# Nanobody variants against an archaeal thioredoxin-like protein

The target is an archaeal protein containing a thioredoxin-like fold, and the sequence used here may be just one domain of it. Its binding site combines a largely hydrophobic strand, neighboring loops and a helix rich in charged side chains.

Target sequence: MKMTTVELYYSDTCLTCHQVRALLMETLPKTVKFKEINTSYPEGKQKASELNIMSVPTVVIDKDVVFVGRVSKDELLKELSLRK

Starting binder, a 126-residue nanobody (VHH): EVQLLESGGGLVQPGGSLRLSCAASGFTSIRNVLSWVRQAPGKGPEWVSGISVGDGKTYYADSVQGRFTISRDNSKNTLYLQMNSLRAEDTAVYYCARFVIVYDDGRLTFQLLLSRGQGTLVTVSS

Modelled complex:
């Protein structure tokens, strides 16, 4: 069984990223692996470019870009339910 | 992995019709908009039409509104573009592509994901 991974792409200057981080921390179940990718640094910027991520916050679920910008809790839960 | 494979292109006279198909698999998100993008010789890509995976709402560029119809058969994971009243300016390579919905300051826009097919050529000529 493959564990679902959720990645938050953010930057040091992104104020709205804090809101998305808080929502993810509140909402993701313990069975989901959560990672944060800081695009202010070369490694994070390279990972973002590999997925054509042009802005932050961006939420990636299992290598698929799912949310760009604002995230709703209801939509997040629905997206997670599709990945078992 | 995401797979998108277009078919149905060909040579047709002005005023004619064609139906394009895209076999689309390997994606999960309901926030996707499955779309057709075309590229005419010597021009940049032009978004033509899209259909939302989540709610089935359809969208059309002004240049094709009323002539083209996008649809999707969920049971076969197949996207279609019915093209009627074709014109010479519709000549292009047509690509099936995945976009993600972006809500930006109360506006709905689409961001292209990296997945797209190899394209199918439509030539509209006398």
């Amino acid at each position: 069984m493959k564990m679902t991974t959720v990645e938050l792409y953010y930057s040091d200057t992104c104020l709205t990223c804090h809101q998305v981080r808080a929502l993810l921390m509140e909402t993701l179940p313990k069975t989901v692996k959560f990672k944060e990718i800081n695009t202010s640094y070369p490694e994070g910027k390279q990972k973002a470019s590999e997925l054509n991520i042009m802005s932050v916050p961006t939420v990636v679920i299992d290598k698929d870009v799912v949310f760009v910008g604002r995230v709703s809790k209801d939509e997040l839960l629905k997206e997670l339910s599709l990945r078992k | 992995e995401v797979q998108l494979l277009e078919s149905g292109g060909g040579l047709v006279q002005p005023g004619g019709s064609l139906r394009l198909s895209c076999a689309a698999s390997g994606f999960t998100s309901i926030r996707n908009v499955l779309s057709w993008v075309r590229q005419a010789p010597g021009k940049g890509p032009e978004w033509v039409s899209g259909i939302s995976v989540g709610d089935g709402k359809t969208y059309y560029a002004d240049s094709v509104q009323g002539r083209f119809t996008i649809s999707r058969d969920n049971s076969k994971n197949t996207l279609y573009l019915q093209m009627n009243s074709l014109r010479a300016e519709d000549t292009a390579v047509y690509y099936c592509a995945r976009f993600v919905i972006v809500y930006d300051d109360g506006r709905l826009t689409f961001q292209l994901l990296l997945s797209r097919g190899q394209g199918t050529l439509v030539t509209v000529s006398s």

Numbering is sequential along each chain and follows no antibody scheme. All structures and binding outcomes here are computed predictions, and none comes from an assay.

At the start, the binder's CDR1 loop faces the helix, where S29, I30 and R31 all hydrogen-bond to target E79. Its CDR3 loop meets target D64, V65 and V68 on the strand, along with L51 and N52. Each mutant is made from, and compared with, the best design so far, called the template. All substitutions are in the binder.

1. T28R with R31K weakens predicted binding. In the template, T28 grazes target L82 and R83, while R31 forms a salt bridge with target E75, lies against V66 and F67, and hydrogen-bonds to the V66 backbone. The mutant cannot be placed reliably. Lysine keeps the charge but lacks arginine's flat guanidinium group, which may matter.

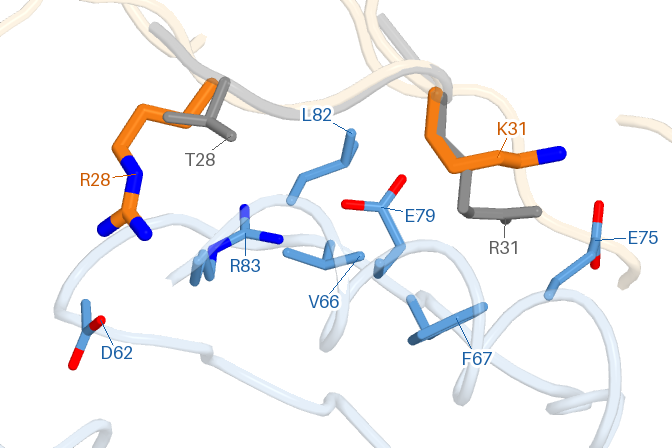
R31K and T28R overlaid on the template's pose near target F67, E75 and L82, with old side chains gray, new ones orange and target residues blue. Dashes in these pictures mark polar contacts in a single prediction; some don't hold up in repeat predictions, and the text doesn't count them.

2. It seems from the model that the T28S, R31W variant binds far less strongly than the template. No dependable binding geometry emerges. Serine only removes a peripheral methyl group, so the likelier cause is tryptophan, which is bulky and cannot form the salt bridge to target E75.

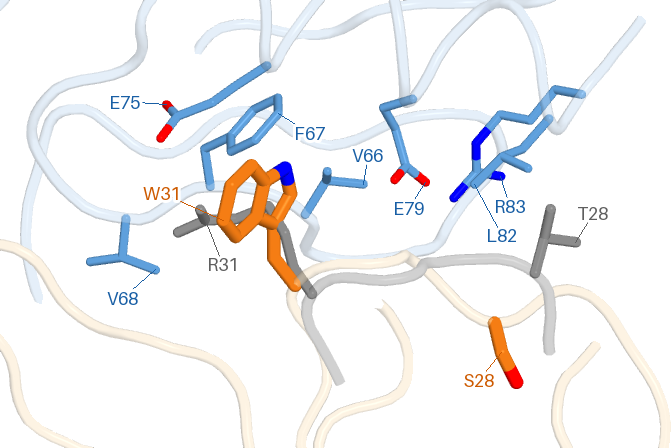
R31W and T28S near target V66, F67, E75 and L82.

3. In a word, the prediction for T28N with L114I is worse. L114 in CDR3 rests against target L51 and N52. Isoleucine branches closer to the backbone and might fit differently, but the mutant's placement is too uncertain to blame either substitution.

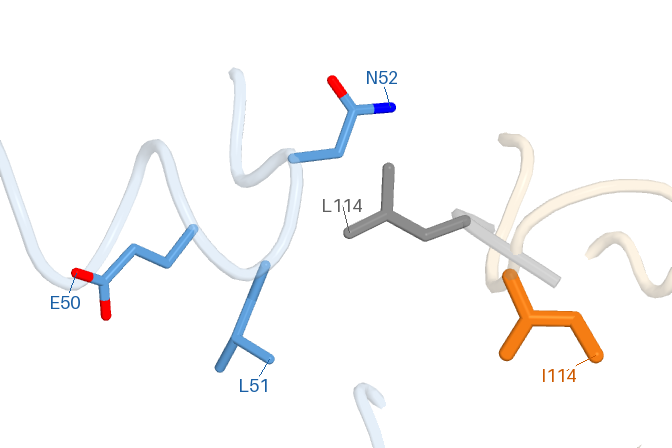
L114I overlaid on the template's pose beside target E50, L51 and N52.

4. S29N with L114H is expected to leave the binder holding the target less tightly. The S29 hydroxyl, well suited to bonding with target E79, becomes a longer amide, and a polar ring replaces the leucine beside target L51. Either could contribute, and the new contacts are unresolved.

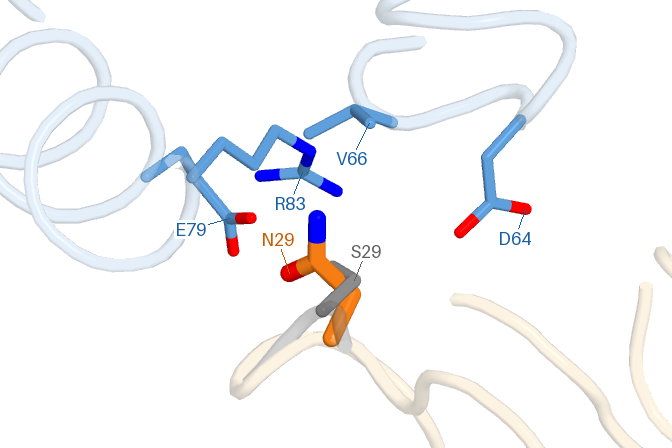
S29N overlaid on the template's pose near target E79 and R83.

5. With T28I and V100N on the binder, computed affinity decreases relative to the template. V100 in CDR3 sits lightly against target V65, V66 and V68. The mutant has no trustworthy pose, but an amide among these valines could lose contact with water without gaining a partner.

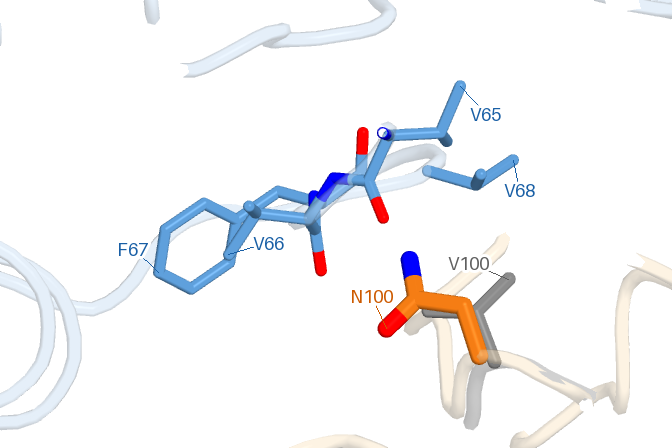
V100N overlaid on the template's pose along target V65, V66, F67 and V68.

6. The binder with R31K and V102L is a far weaker predicted hit than the template. The arginine spanning target F67 and E75 is replaced again, and the CDR3 valine against target V68 grows by a carbon. Crowding at the strand may compound the loss of arginine, though no reliable structure confirms this.

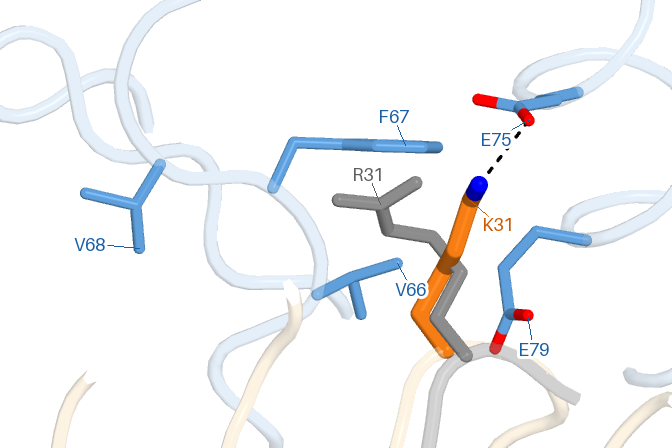
R31K near target V66, F67, E75 and E79.

7. R98K with V102I weakens modelled binding. In CDR3, R98 forms a salt bridge with target D64, and V102 meets target V68. Both substitutions preserve chemical character, yet the mutant cannot be positioned with confidence, suggesting that exact shape matters at one site or both.

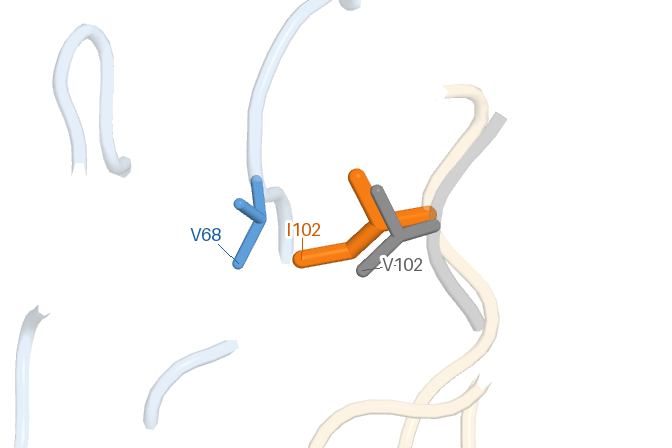
V102I overlaid on the template's pose beside target V68.

8. It seems from the prediction that the F27I, L114F variant binds more strongly than the template. F27 in CDR1 has no lasting contact, whereas I27 leans on target R83, whose hydrocarbon stem can suit an aliphatic partner. F114 gives up leucine's contacts with target L51 and N52, and binder L112 loses its backbone hydrogen bond to N52. Binder I30 gains contact with target E75, while R31 leaves target V66 and hydrogen-bonds to the backbones of V68 and R70. A better-seated CDR1 may outweigh the losses. This mutant becomes the template.

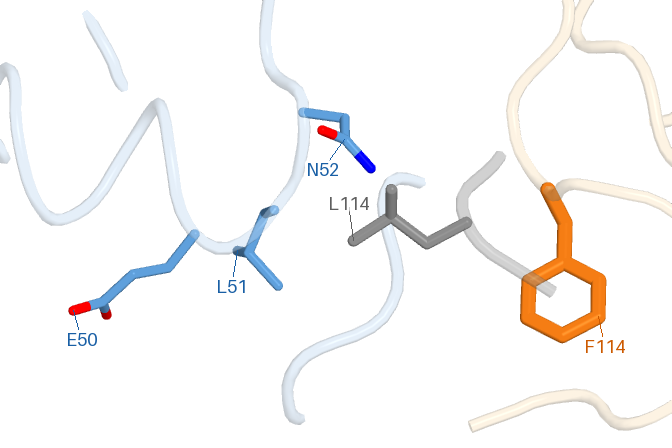
L114F beside target E50, L51 and N52.

9. Summed up briefly, R98H with L113W is predicted to be far worse. Histidine, short and mostly uncharged, is a poor replacement in the salt bridge to target D64, and tryptophan may be too large where L113 meets target V65. Both are inferences, since the mutant's position is undetermined.

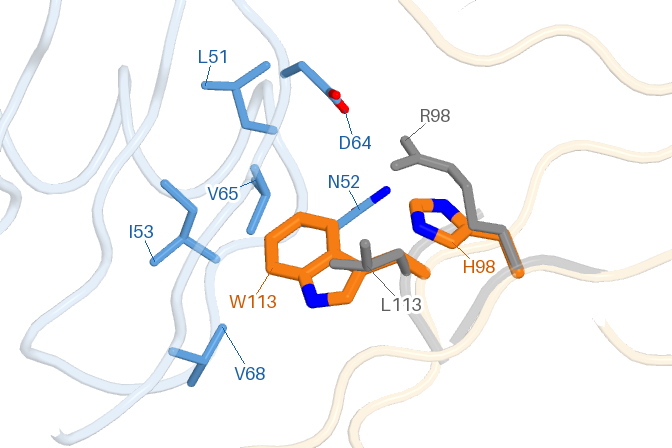
L113W and R98H overlaid on the template's pose near target N52, D64 and V65.

10. T28I with I30L probably tightens binding, according to the model. Binder position 28 still only brushes target L82. L30 keeps isoleucine's contact with target K78 and its backbone hydrogen bond to E79, but loses the packing against E75 and L82. These contacts do not explain the gain. Both substitutions carry forward.

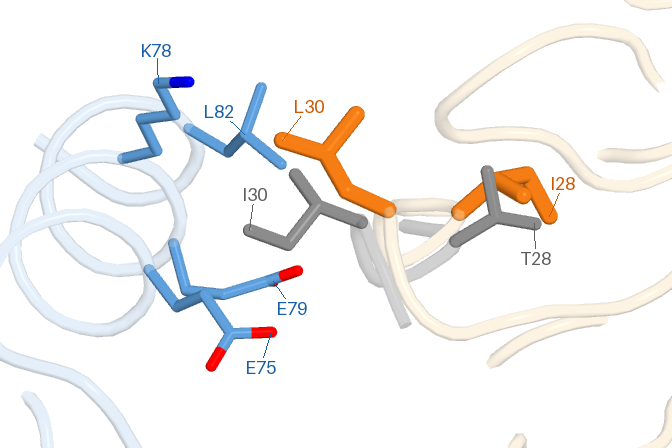
I30L and T28I beside target E75, K78, E79 and L82.

11. With S29V and R31K, predicted affinity falls far below the template's. Valine has no hydroxyl to offer target E79, and lysine may not reproduce arginine's simultaneous bonds to target E75 and the V68 and R70 backbones. The model settles on no clear arrangement.

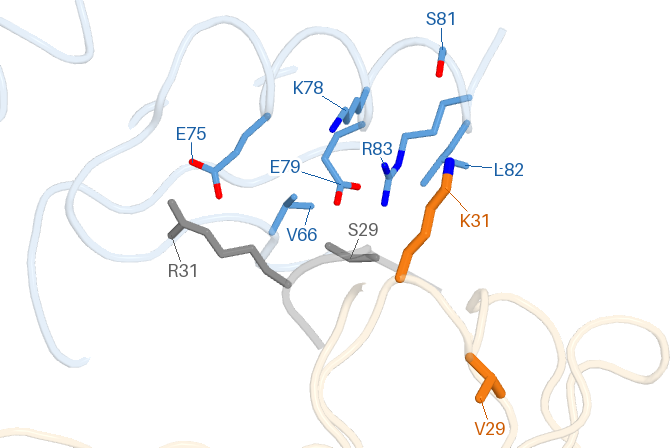
R31K and S29V overlaid on the template's pose near target V66, E75 and E79.

12. The binder with R31L and Y103F is a comparable hit to the template in the prediction. L31 loses arginine's salt bridge and hydrogen bonds but nestles against target V66 and F67. In CDR3, F103 keeps tyrosine's backbone-to-backbone hydrogen bond with target V68 and adds packing against R70. New nonpolar contact may offset the lost polar bonds, so arginine appears replaceable in this pairing. The template stays as it is.

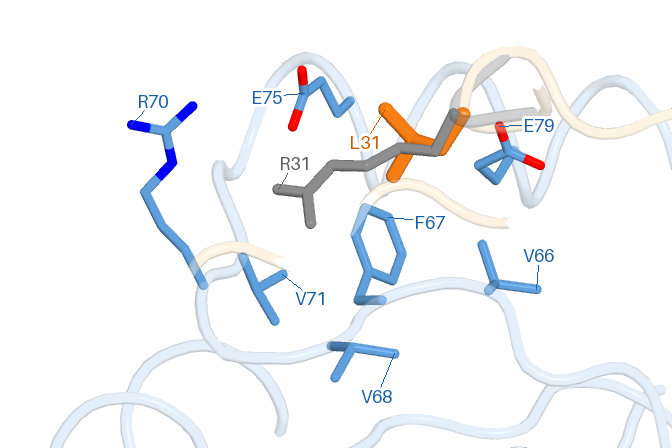
R31L near target V66, F67, R70 and E75.

13. I27F with L113P greatly weakens predicted binding. The isoleucine that meets target R83 reverts to phenylalanine, and proline replaces the leucine against target V65. Proline also restricts the backbone and could distort CDR3, although there is no dependable structure to inspect.

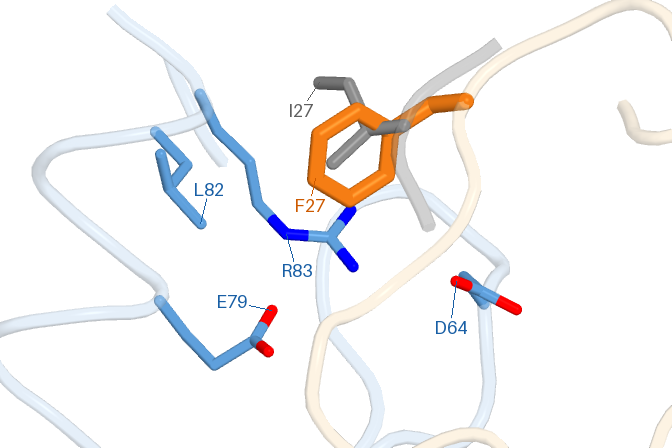
I27F near target D64, E79, L82 and R83.

14. It seems from the calculation that the S29V, L30N variant binds far less strongly than the template. Its contacts are uncertain, but the chemistry looks mismatched twice: a nonpolar group replaces the hydrogen-bond donor to target E79, and a polar amide replaces the leucine lying along target K78.

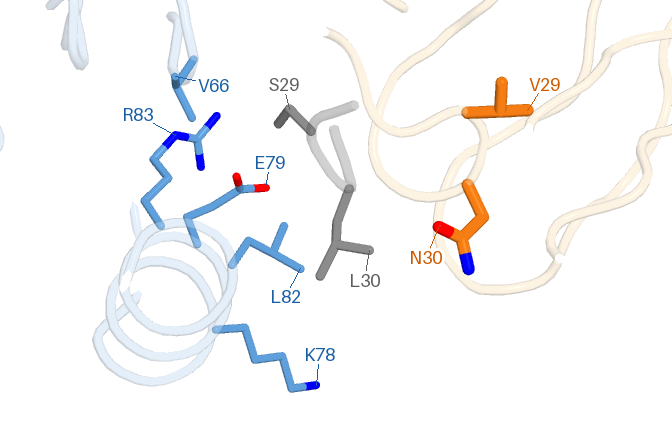
L30N and S29V overlaid on the template's pose near target K78, E79 and L82.

15. In a word, the prediction for L30I with F114G is better. The restored I30 regains contact with target E75 while keeping K78 and E79. F114 only skims target D64, and G114 makes no persistent contact. Binder R31 loses its hydrogen bond to the target V68 backbone. Fuller packing on the helix, removal of a little-used ring, or both could account for the gain. This mutant becomes the template.

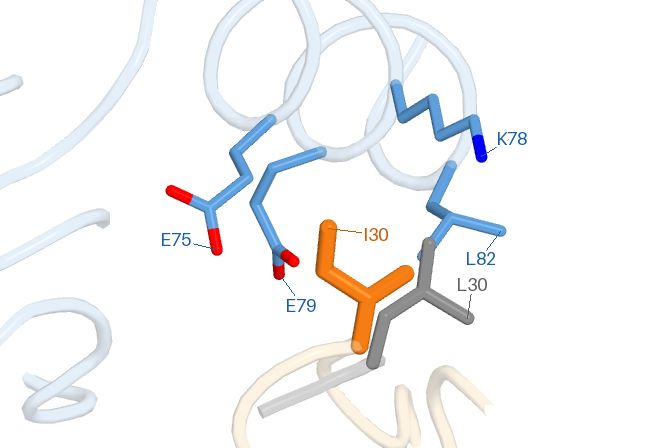
L30I beside target E75, K78, E79 and L82.

16. With I101R and Q111F in CDR3, computed affinity drops sharply relative to the template. The binder adopts a different pose. I101 lightly contacts target V68, whereas R101 forms a salt bridge with target E79, and F111 loses glutamine's hydrogen bond to the target N52 backbone without finding another partner. A new salt bridge need not mean a better interface.

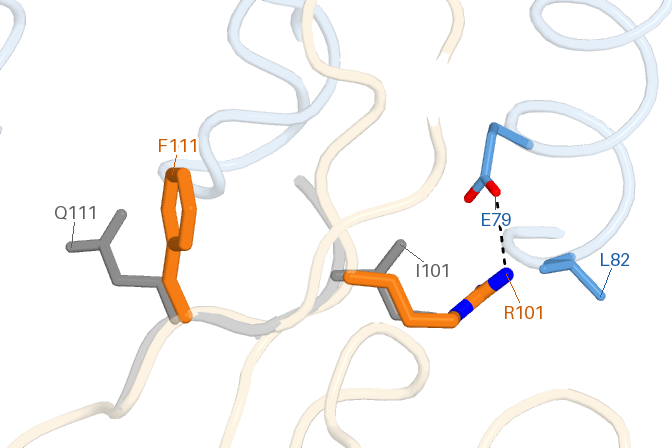
Q111F and I101R near target E79 and L82, with the template overlaid on the mutant's pose.

17. The binder with V33A and Q111G is a much weaker predicted hit than the template. V33 in CDR1 has no stable contact with the target, though it may support the binder's own loops. Glycine removes the side chain that reaches the target N52 backbone. With no credible placement for the mutant, either explanation remains possible.

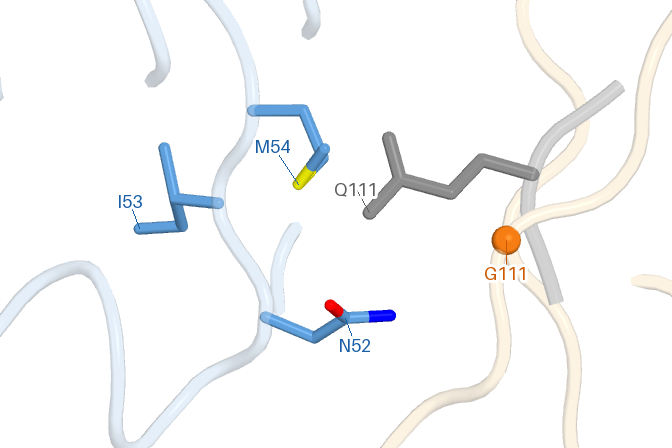
Q111G beside target N52, I53 and M54.

18. I28Y with L113F is expected to leave the binder holding the target far less tightly. Y28, like isoleucine, only grazes target L82. F113 keeps leucine's contact with target V65 and adds N52. Elsewhere, binder I30 gains target F67, while binder V100 loses its packing against target V68. The larger ring may disturb how CDR3 sits on the strand, but the contacts hardly explain so large a drop.

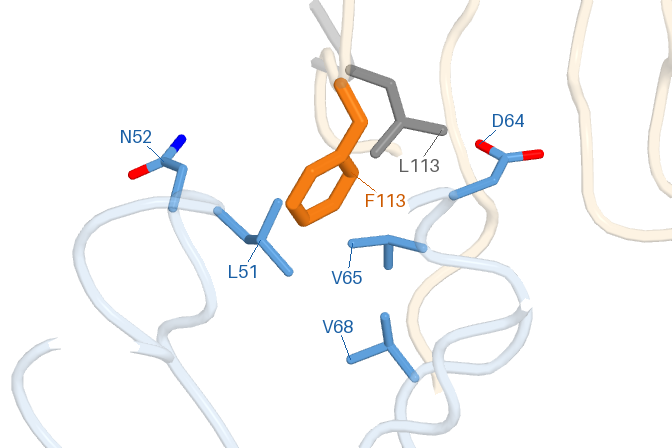
L113F near target N52, D64, V65 and V68.

Mutant 15 ranks best in the series, with a confidently modelled interface and predicted binding far better than the start's. It carries F27I, T28I and L114G, and position 30 is back to isoleucine.

Final sequence: EVQLLESGGGLVQPGGSLRLSCAASGIISIRNVLSWVRQAPGKGPEWVSGISVGDGKTYYADSVQGRFTISRDNSKNTLYLQMNSLRAEDTAVYYCARFVIVYDDGRLTFQLLGSRGQGTLVTVSS

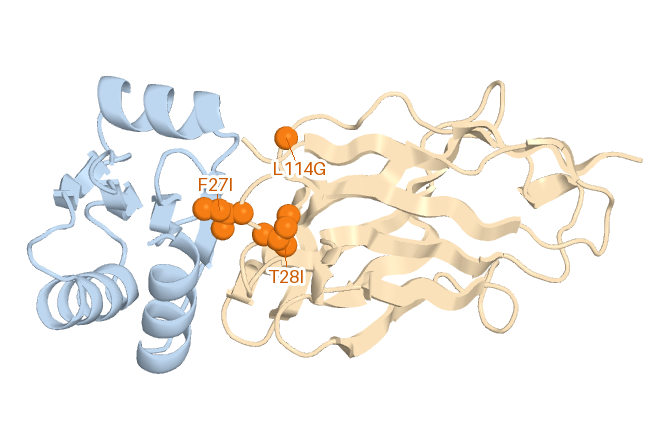
The final complex, with the target pale blue, the binder pale orange and the F27I, T28I and L114G sites as orange spheres.

## What the predictions favor

On the target helix, the predictions favor a CDR1 that mixes aliphatic packing with precise polar bonds. Binder I27 lies against target R83, and I30 against target E75 and K78, while the small S29 hydroxyl and the I30 backbone bond to target E79. Binder R31 links target E75, F67 and the R70 backbone, although leucine there performs comparably when paired with Y103F.

On the strand, they favor modest aliphatic side chains in CDR3: V100 and V102 against target V68, and L113 against target V65. Polar anchors flank this patch, with binder R98 pairing with target D64, the Y103 backbone with target V68, and the Q111 amide with the target N52 backbone. Binder position 28 is peripheral, and position 114 needs no side chain in the best design.

The predictions discourage lysine or tryptophan at binder position 31, aromatics or proline at 113, larger residues at 102, asparagine at 30 or 100, and the replacements tried for S29, R98 and Q111. Every mutant carries two substitutions, so these preferences are inferred from pairs.